User: What surface does this nanobody cover on its target, gamma-glutamylcyclotransferase from a Chloroflexia bacterium?

Target: MTDDSNTYGFLFGADMEPGKIRRNPLTSESRFVSIGSISPTSVTEVGLLLPEVDEIWGLVVTLPRADSTLNYPRTSVTLRSGTVVQAALLTDTASFGTVEDIVAEAYYWELPRAWREALEGKADT

Starting nanobody: QVQLVESGGGLVQAEGSLRLSCLVSGDTFSSYAVGWYRQAPGKQREFVARITPFGNTEYADSVRGRFTISKDNSKKTLYLQMGSLQPEDTAVYYCRLYSPGLYWGQGTQVTVSS

Model: It covers a mostly helical patch. The target offers Val103, Ala104, Tyr107 and Tyr108 for packing, acidic Glu100, Glu117, Glu120 and Asp124, basic Arg113 and Arg116, and Glu110 in a loop. Numbering is sequential along each chain, with no antibody scheme. All structures and binding outcomes here are computed, not measured. Each mutant is compared with the template, the best design so far.

User: How does T52N+E58W+G101H fare?

Model: Predicted affinity falls sharply, and the model cannot place the binder reliably. In the template, CDR2's Thr52 hydrogen-bonds to target Glu110 and Glu58 pairs with target Arg116, while CDR3's Gly101 only grazes the surface. No single replacement can be blamed.

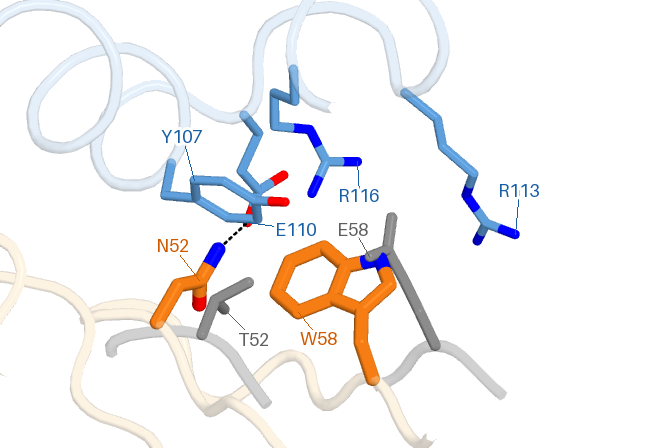
E58W and T52N near target Glu110 and Arg116, with old side chains gray, new ones orange and target residues blue. Each close-up shows one of several predicted models, with close polar atoms joined by dashes; some don't hold up in repeat predictions, and the text doesn't count them.

User: And S31M+N56Y+E58Q?

Model: It is expected to be a much weaker binder, again with an uncertain pose. It replaces Asn56, which hydrogen-bonds to target Glu110, and neutralizes Glu58. Either could matter more than CDR1's Ser31, which just brushes target Tyr108.

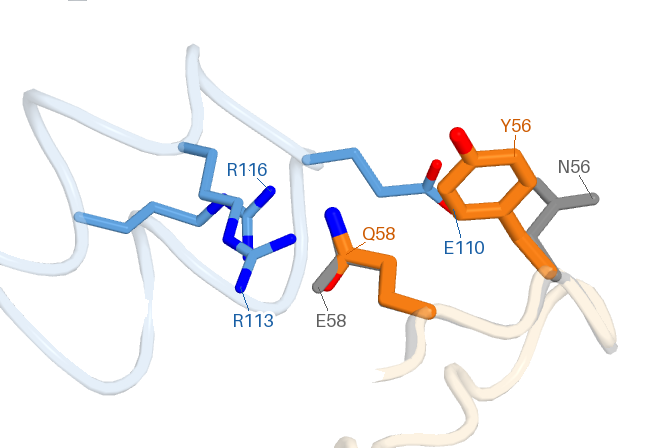
N56Y and E58Q, laid onto the template's pose, near target Glu110, Arg113 and Arg116.

User: What about E58D alone?

Model: That is a predicted loss, with no dependable pose. Aspartate keeps the charge but is one carbon shorter, so the salt bridge to target Arg116 probably needs glutamate's reach too.

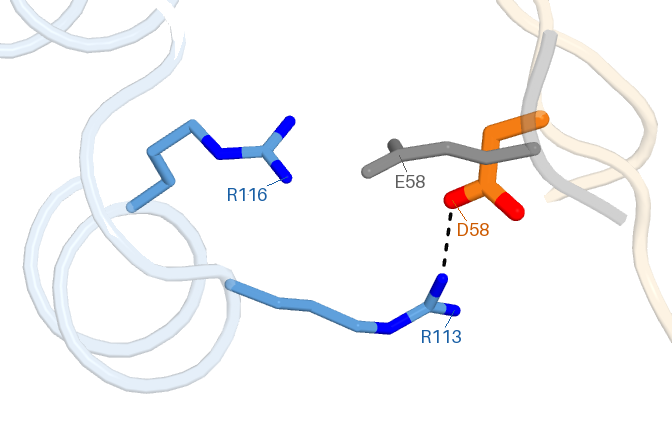
E58D beside target Arg113 and Arg116.

User: What does L102G do?

Model: Predicted affinity falls steeply. CDR3's Leu102 rests against target Glu100 and Val103. Glycine has no side chain to fill that space, which may explain why no convincing pose emerges.

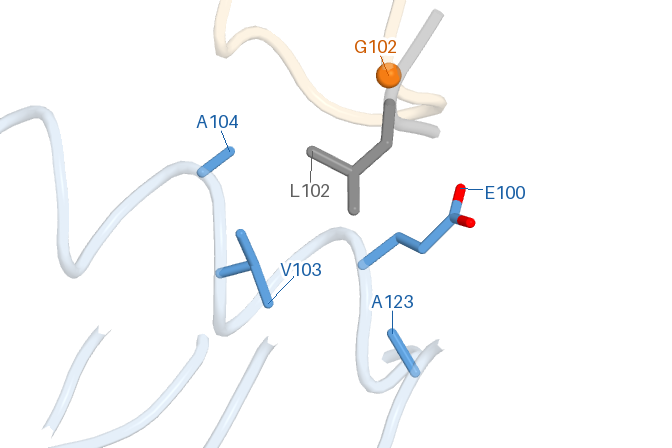
L102G near target Glu100 and Val103.

User: And L102W?

Model: It too is far inferior by the score, its placement unresolved. Together, the two mutants suggest that the spot beside target Val103 suits a medium-sized hydrophobic side chain.

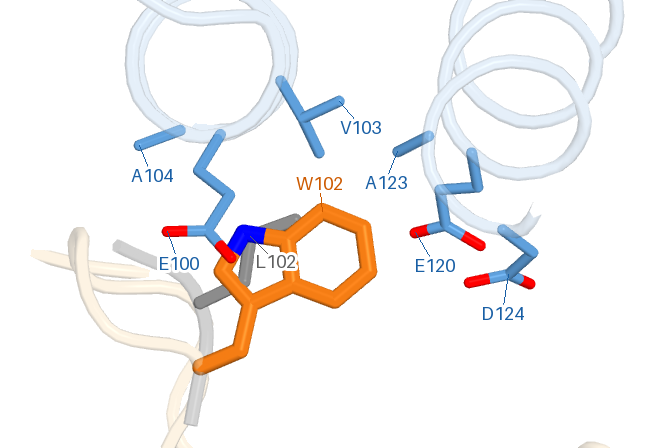
L102W near target Glu100, Val103 and Ala123.

User: How about Y98L?

Model: Predicted affinity rises, making this the template. CDR3's Tyr98 lies against target Tyr107 and Glu120; leucine keeps only the Tyr107 contact. Framework Tyr37 now packs against Glu120, and the binder's Gly101 backbone hydrogen-bonds to target Glu100. The smaller side chain may let its neighbors settle closer.

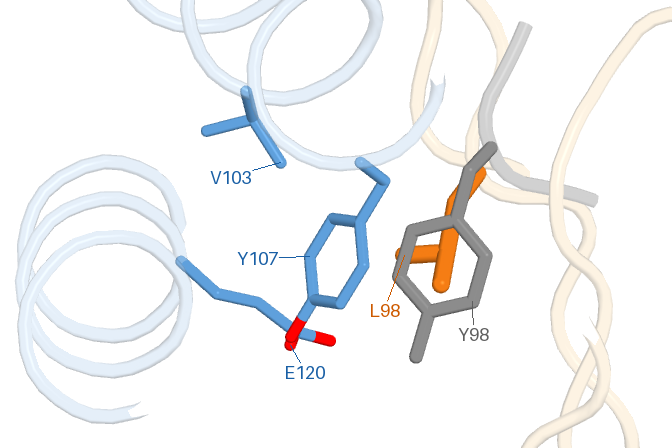
Y98L near target Val103, Tyr107 and Glu120.

User: What happens with R50W?

Model: A large predicted loss follows, with no trustworthy pose. CDR2's Arg50 packs and hydrogen-bonds with target Tyr107 and forms a salt bridge with Glu117. Tryptophan cannot make that bridge, which seemingly outweighs any relief from repulsion by target Arg113 and Arg116.

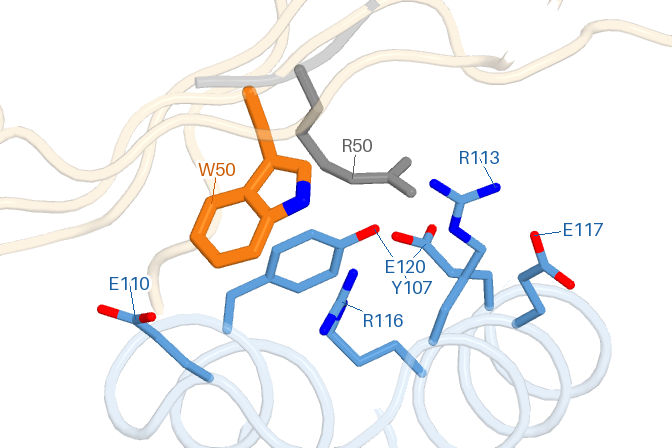
R50W among target Tyr107, Arg113, Arg116 and Glu117.

User: And P53R?

Model: This mutant is superior by the score and becomes the template. CDR2's Pro53 hardly reaches target Tyr108, whereas arginine lies against it and hydrogen-bonds to its backbone, plausibly anchoring the loop. The binder's Phe54 moves from Tyr108 to Glu110, and Gly101 loses its backbone bond.

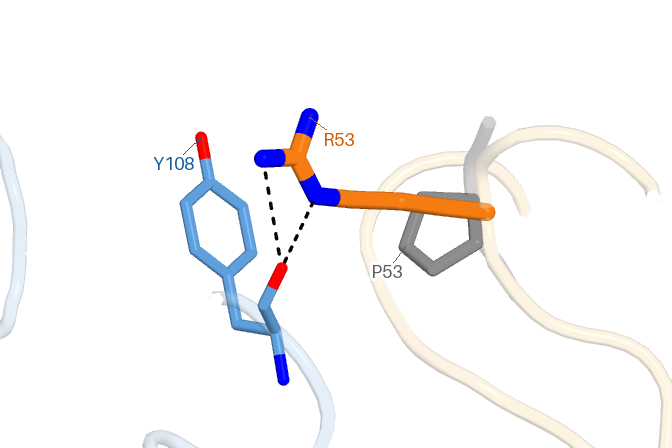
P53R beside target Tyr108.

User: What about S31T?

Model: Predicted affinity is essentially unchanged, so the template stays. Threonine's extra methyl turns a glancing touch on target Tyr108 into packing, but an added contact need not improve the prediction.

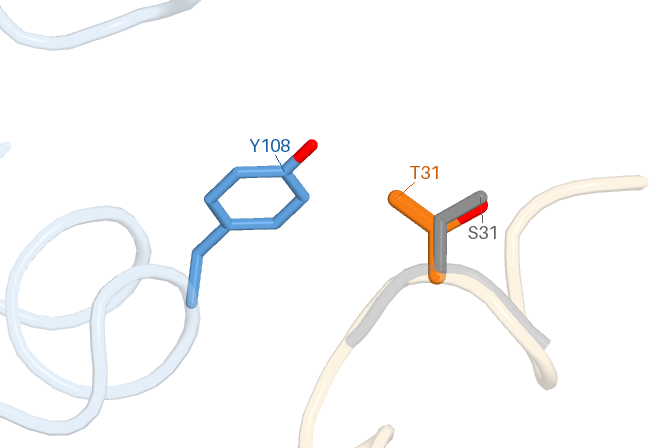
S31T beside target Tyr108.

User: How does R53F+R96N+P100H do?

Model: It is expected to bind far more weakly, and its pose is uncertain. It removes Arg53's hold on target Tyr108 and CDR3 Arg96's salt bridges to target Glu120 and Asp124, and replaces Pro100 beside target Ala104. Their shares cannot be separated here.

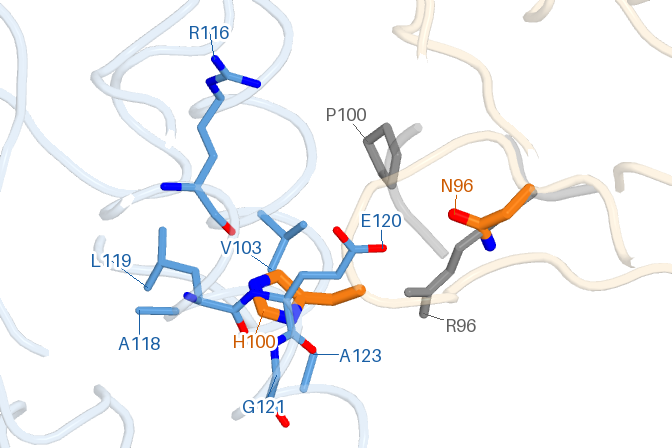
P100H and R96N, laid onto the template's pose, near target Val103 and Glu120.

User: And T52F+Y59E+G101H?

Model: This is a predicted gain, and all three carry forward. Phe52 trades threonine's hydrogen bond to target Glu110 for packing across Tyr107, Glu110 and Arg116. Glu59 loses a backbone bond to target Arg113, and His101 only skims Ala104. Binder Arg50 and Glu58 gain salt bridges to target Glu120 and Arg113, respectively. The ring's broad contact is a plausible cause, but no mutant isolates it.

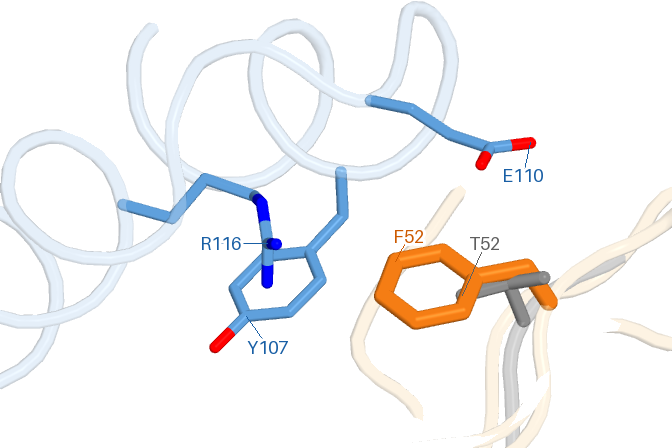
T52F against target Tyr107, Glu110 and Arg116.

User: What does R96G do?

Model: Predicted affinity falls heavily. Arginine's salt bridges to target Glu120 and Asp124 vanish, and glycine makes no lasting contact. Binder Tyr37 also lets go of Glu120, and Arg50 of Glu117, suggesting that Arg96 steadies a wider polar network.

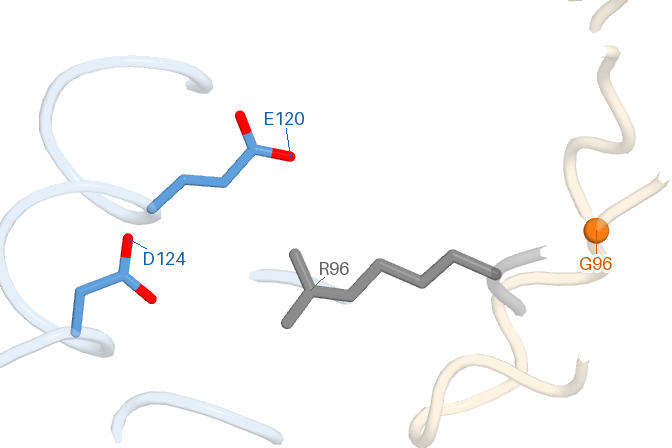
R96G near target Glu120 and Asp124.

User: And P100H by itself?

Model: It is about level by the score and is not kept. Proline now scarcely meets target Ala104; histidine packs there and hydrogen-bonds to target Asp101 and Glu105. Binder Arg53 and Glu58 meanwhile lose bonds to target Tyr108 and Arg113, respectively, perhaps cancelling the benefit.

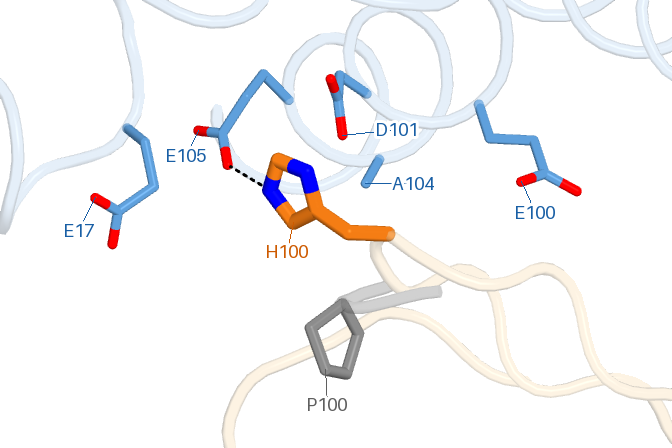
P100H near target Asp101, Ala104 and Glu105, with the old binder laid onto the new pose.

User: How about R53D?

Model: It is expected to be a far weaker binder. Arginine's packing and hydrogen bonds with target Tyr108 give way to a negative charge near target Glu110, a likely repulsion. The pose shifts, and binder Ser99 loses its contacts with target Ala104, Tyr107 and Tyr108.

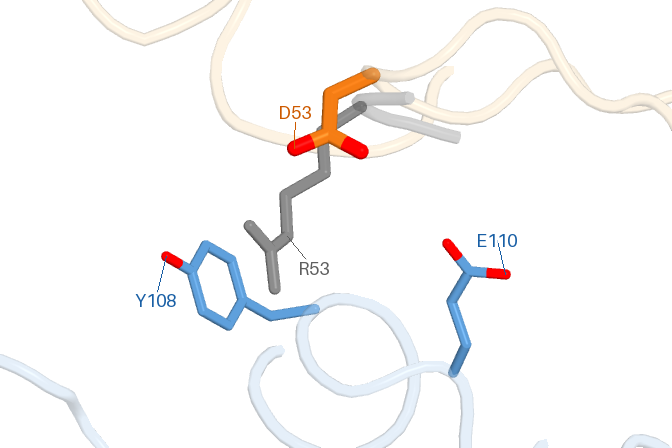
R53D near target Tyr108 and Glu110.

User: What about F52T+R53P+L102G?

Model: The predicted loss is large, and no reliable pose remains. The mutant gives up Phe52's packing and Arg53's bonds around target Tyr107 and Tyr108. It also includes L102G, which alone is very costly in an earlier template, so the reversions cannot be judged separately.

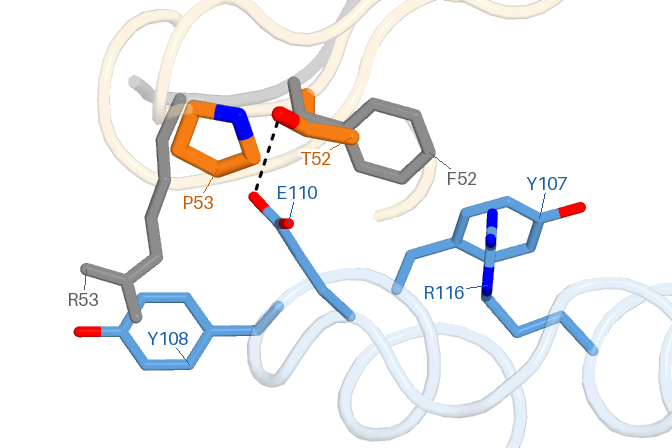
F52T and R53P near target Tyr107, Tyr108, Glu110 and Arg116.

User: And R53P+E59Y+L98Y?

Model: Predicted affinity falls. Pro53 packs against target Tyr108 without arginine's hydrogen bonds, and Tyr59, like glutamate, only grazes target Arg113. Tyr98 regains target Glu120 as binder Tyr37 stops packing there. The result is consistent with undoing two earlier predicted gains.

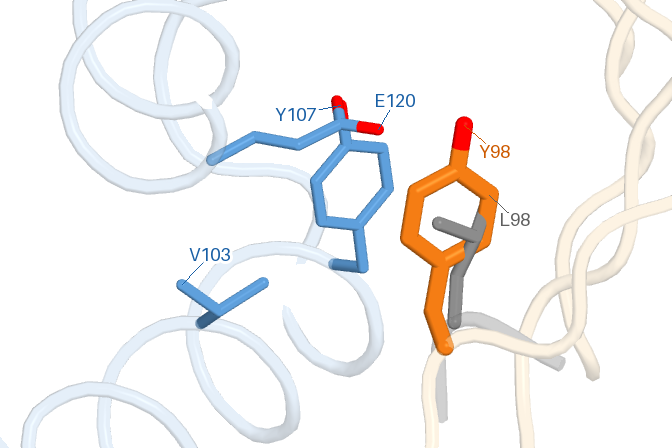
L98Y near target Val103, Tyr107 and Glu120.

User: How does R53N+N56K+L102P fare?

Model: It is much inferior by the score. Asn53 leaves target Tyr108, Lys56 swaps a hydrogen bond to target Glu110 for positive charge near Arg116, and Pro102 loses leucine's packing on target Glu100 and Val103. Binder Arg96 also loses its bridge to target Asp124. Any of these could contribute.

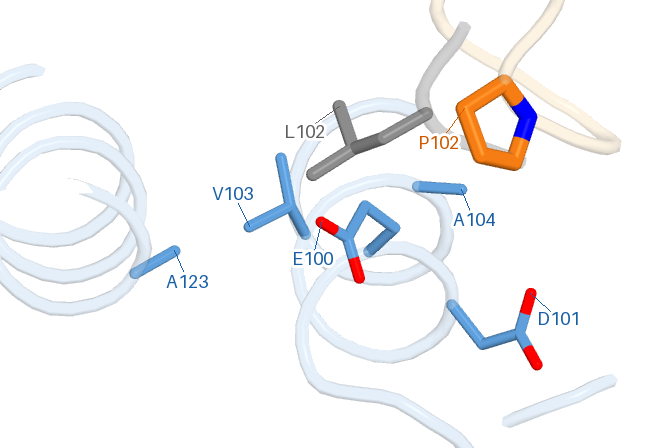
L102P near target Glu100, Val103 and Ala104.

User: And E59V+L98W+P100W?

Model: Predicted affinity falls markedly. Val59 loses the faint touch on target Arg113, and Trp100 reaches target Glu17 and Glu105. Trp98 still meets target Tyr107 and adds a hydrogen bond to Glu120, but binder Tyr37 and Arg50 both lose that glutamate. Bulk at 98 may crowd them out, though it is not tested alone.

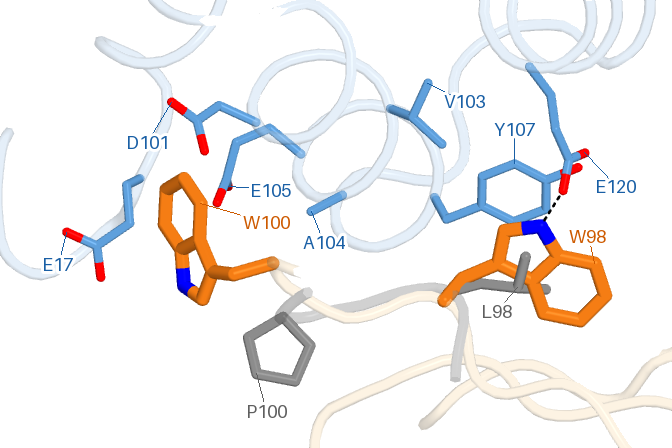
L98W and P100W near target Glu17, Glu105, Tyr107 and Glu120.

User: Which design comes out best overall?

Model: The one carrying T52F+P53R+Y59E+Y98L+G101H. It is expected to be a much stronger binder than the starting nanobody, and its interface is modelled with confidence.

Final nanobody: QVQLVESGGGLVQAEGSLRLSCLVSGDTFSSYAVGWYRQAPGKQREFVARIFRFGNTEEADSVRGRFTISKDNSKKTLYLQMGSLQPEDTAVYYCRLLSPHLYWGQGTQVTVSS

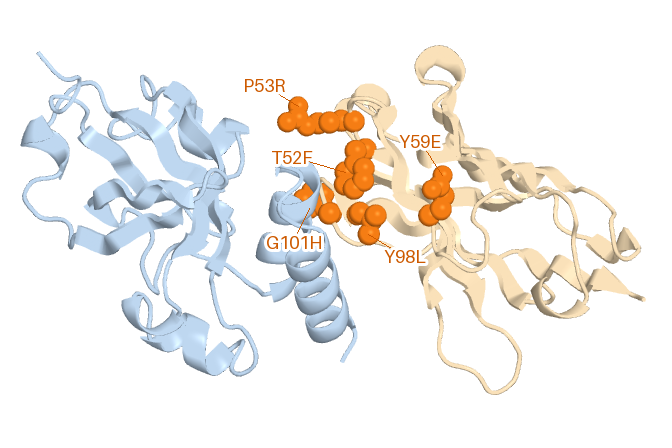
The final complex, with the target pale blue, the binder pale orange and side chains that differ from the start as orange spheres.

User: So what does this target want from a binder?

Model: The predictions favor charges matched to its polar patches: binder Arg96 and Tyr37 at target Glu120, with Arg96 also reaching Asp124; Arg50 at target Glu117, Glu120 and Tyr107; and a full-length Glu58 at target Arg113 and Arg116. Around target Tyr107 and Tyr108, they favor binder Leu98, Arg53 and, less certainly, Phe52, supported by Ser99 and by Asn56 at target Glu110. Binder Leu102 suits target Glu100 and Val103, while positions 31 and 100 tolerate some change.

They disfavor replacing Arg50 or Arg96 with neutral residues, shortening Glu58, putting an acid at 53, using aromatic bulk at 98, and making 102 much smaller or larger. New contacts appear to count for little when they cost established ones.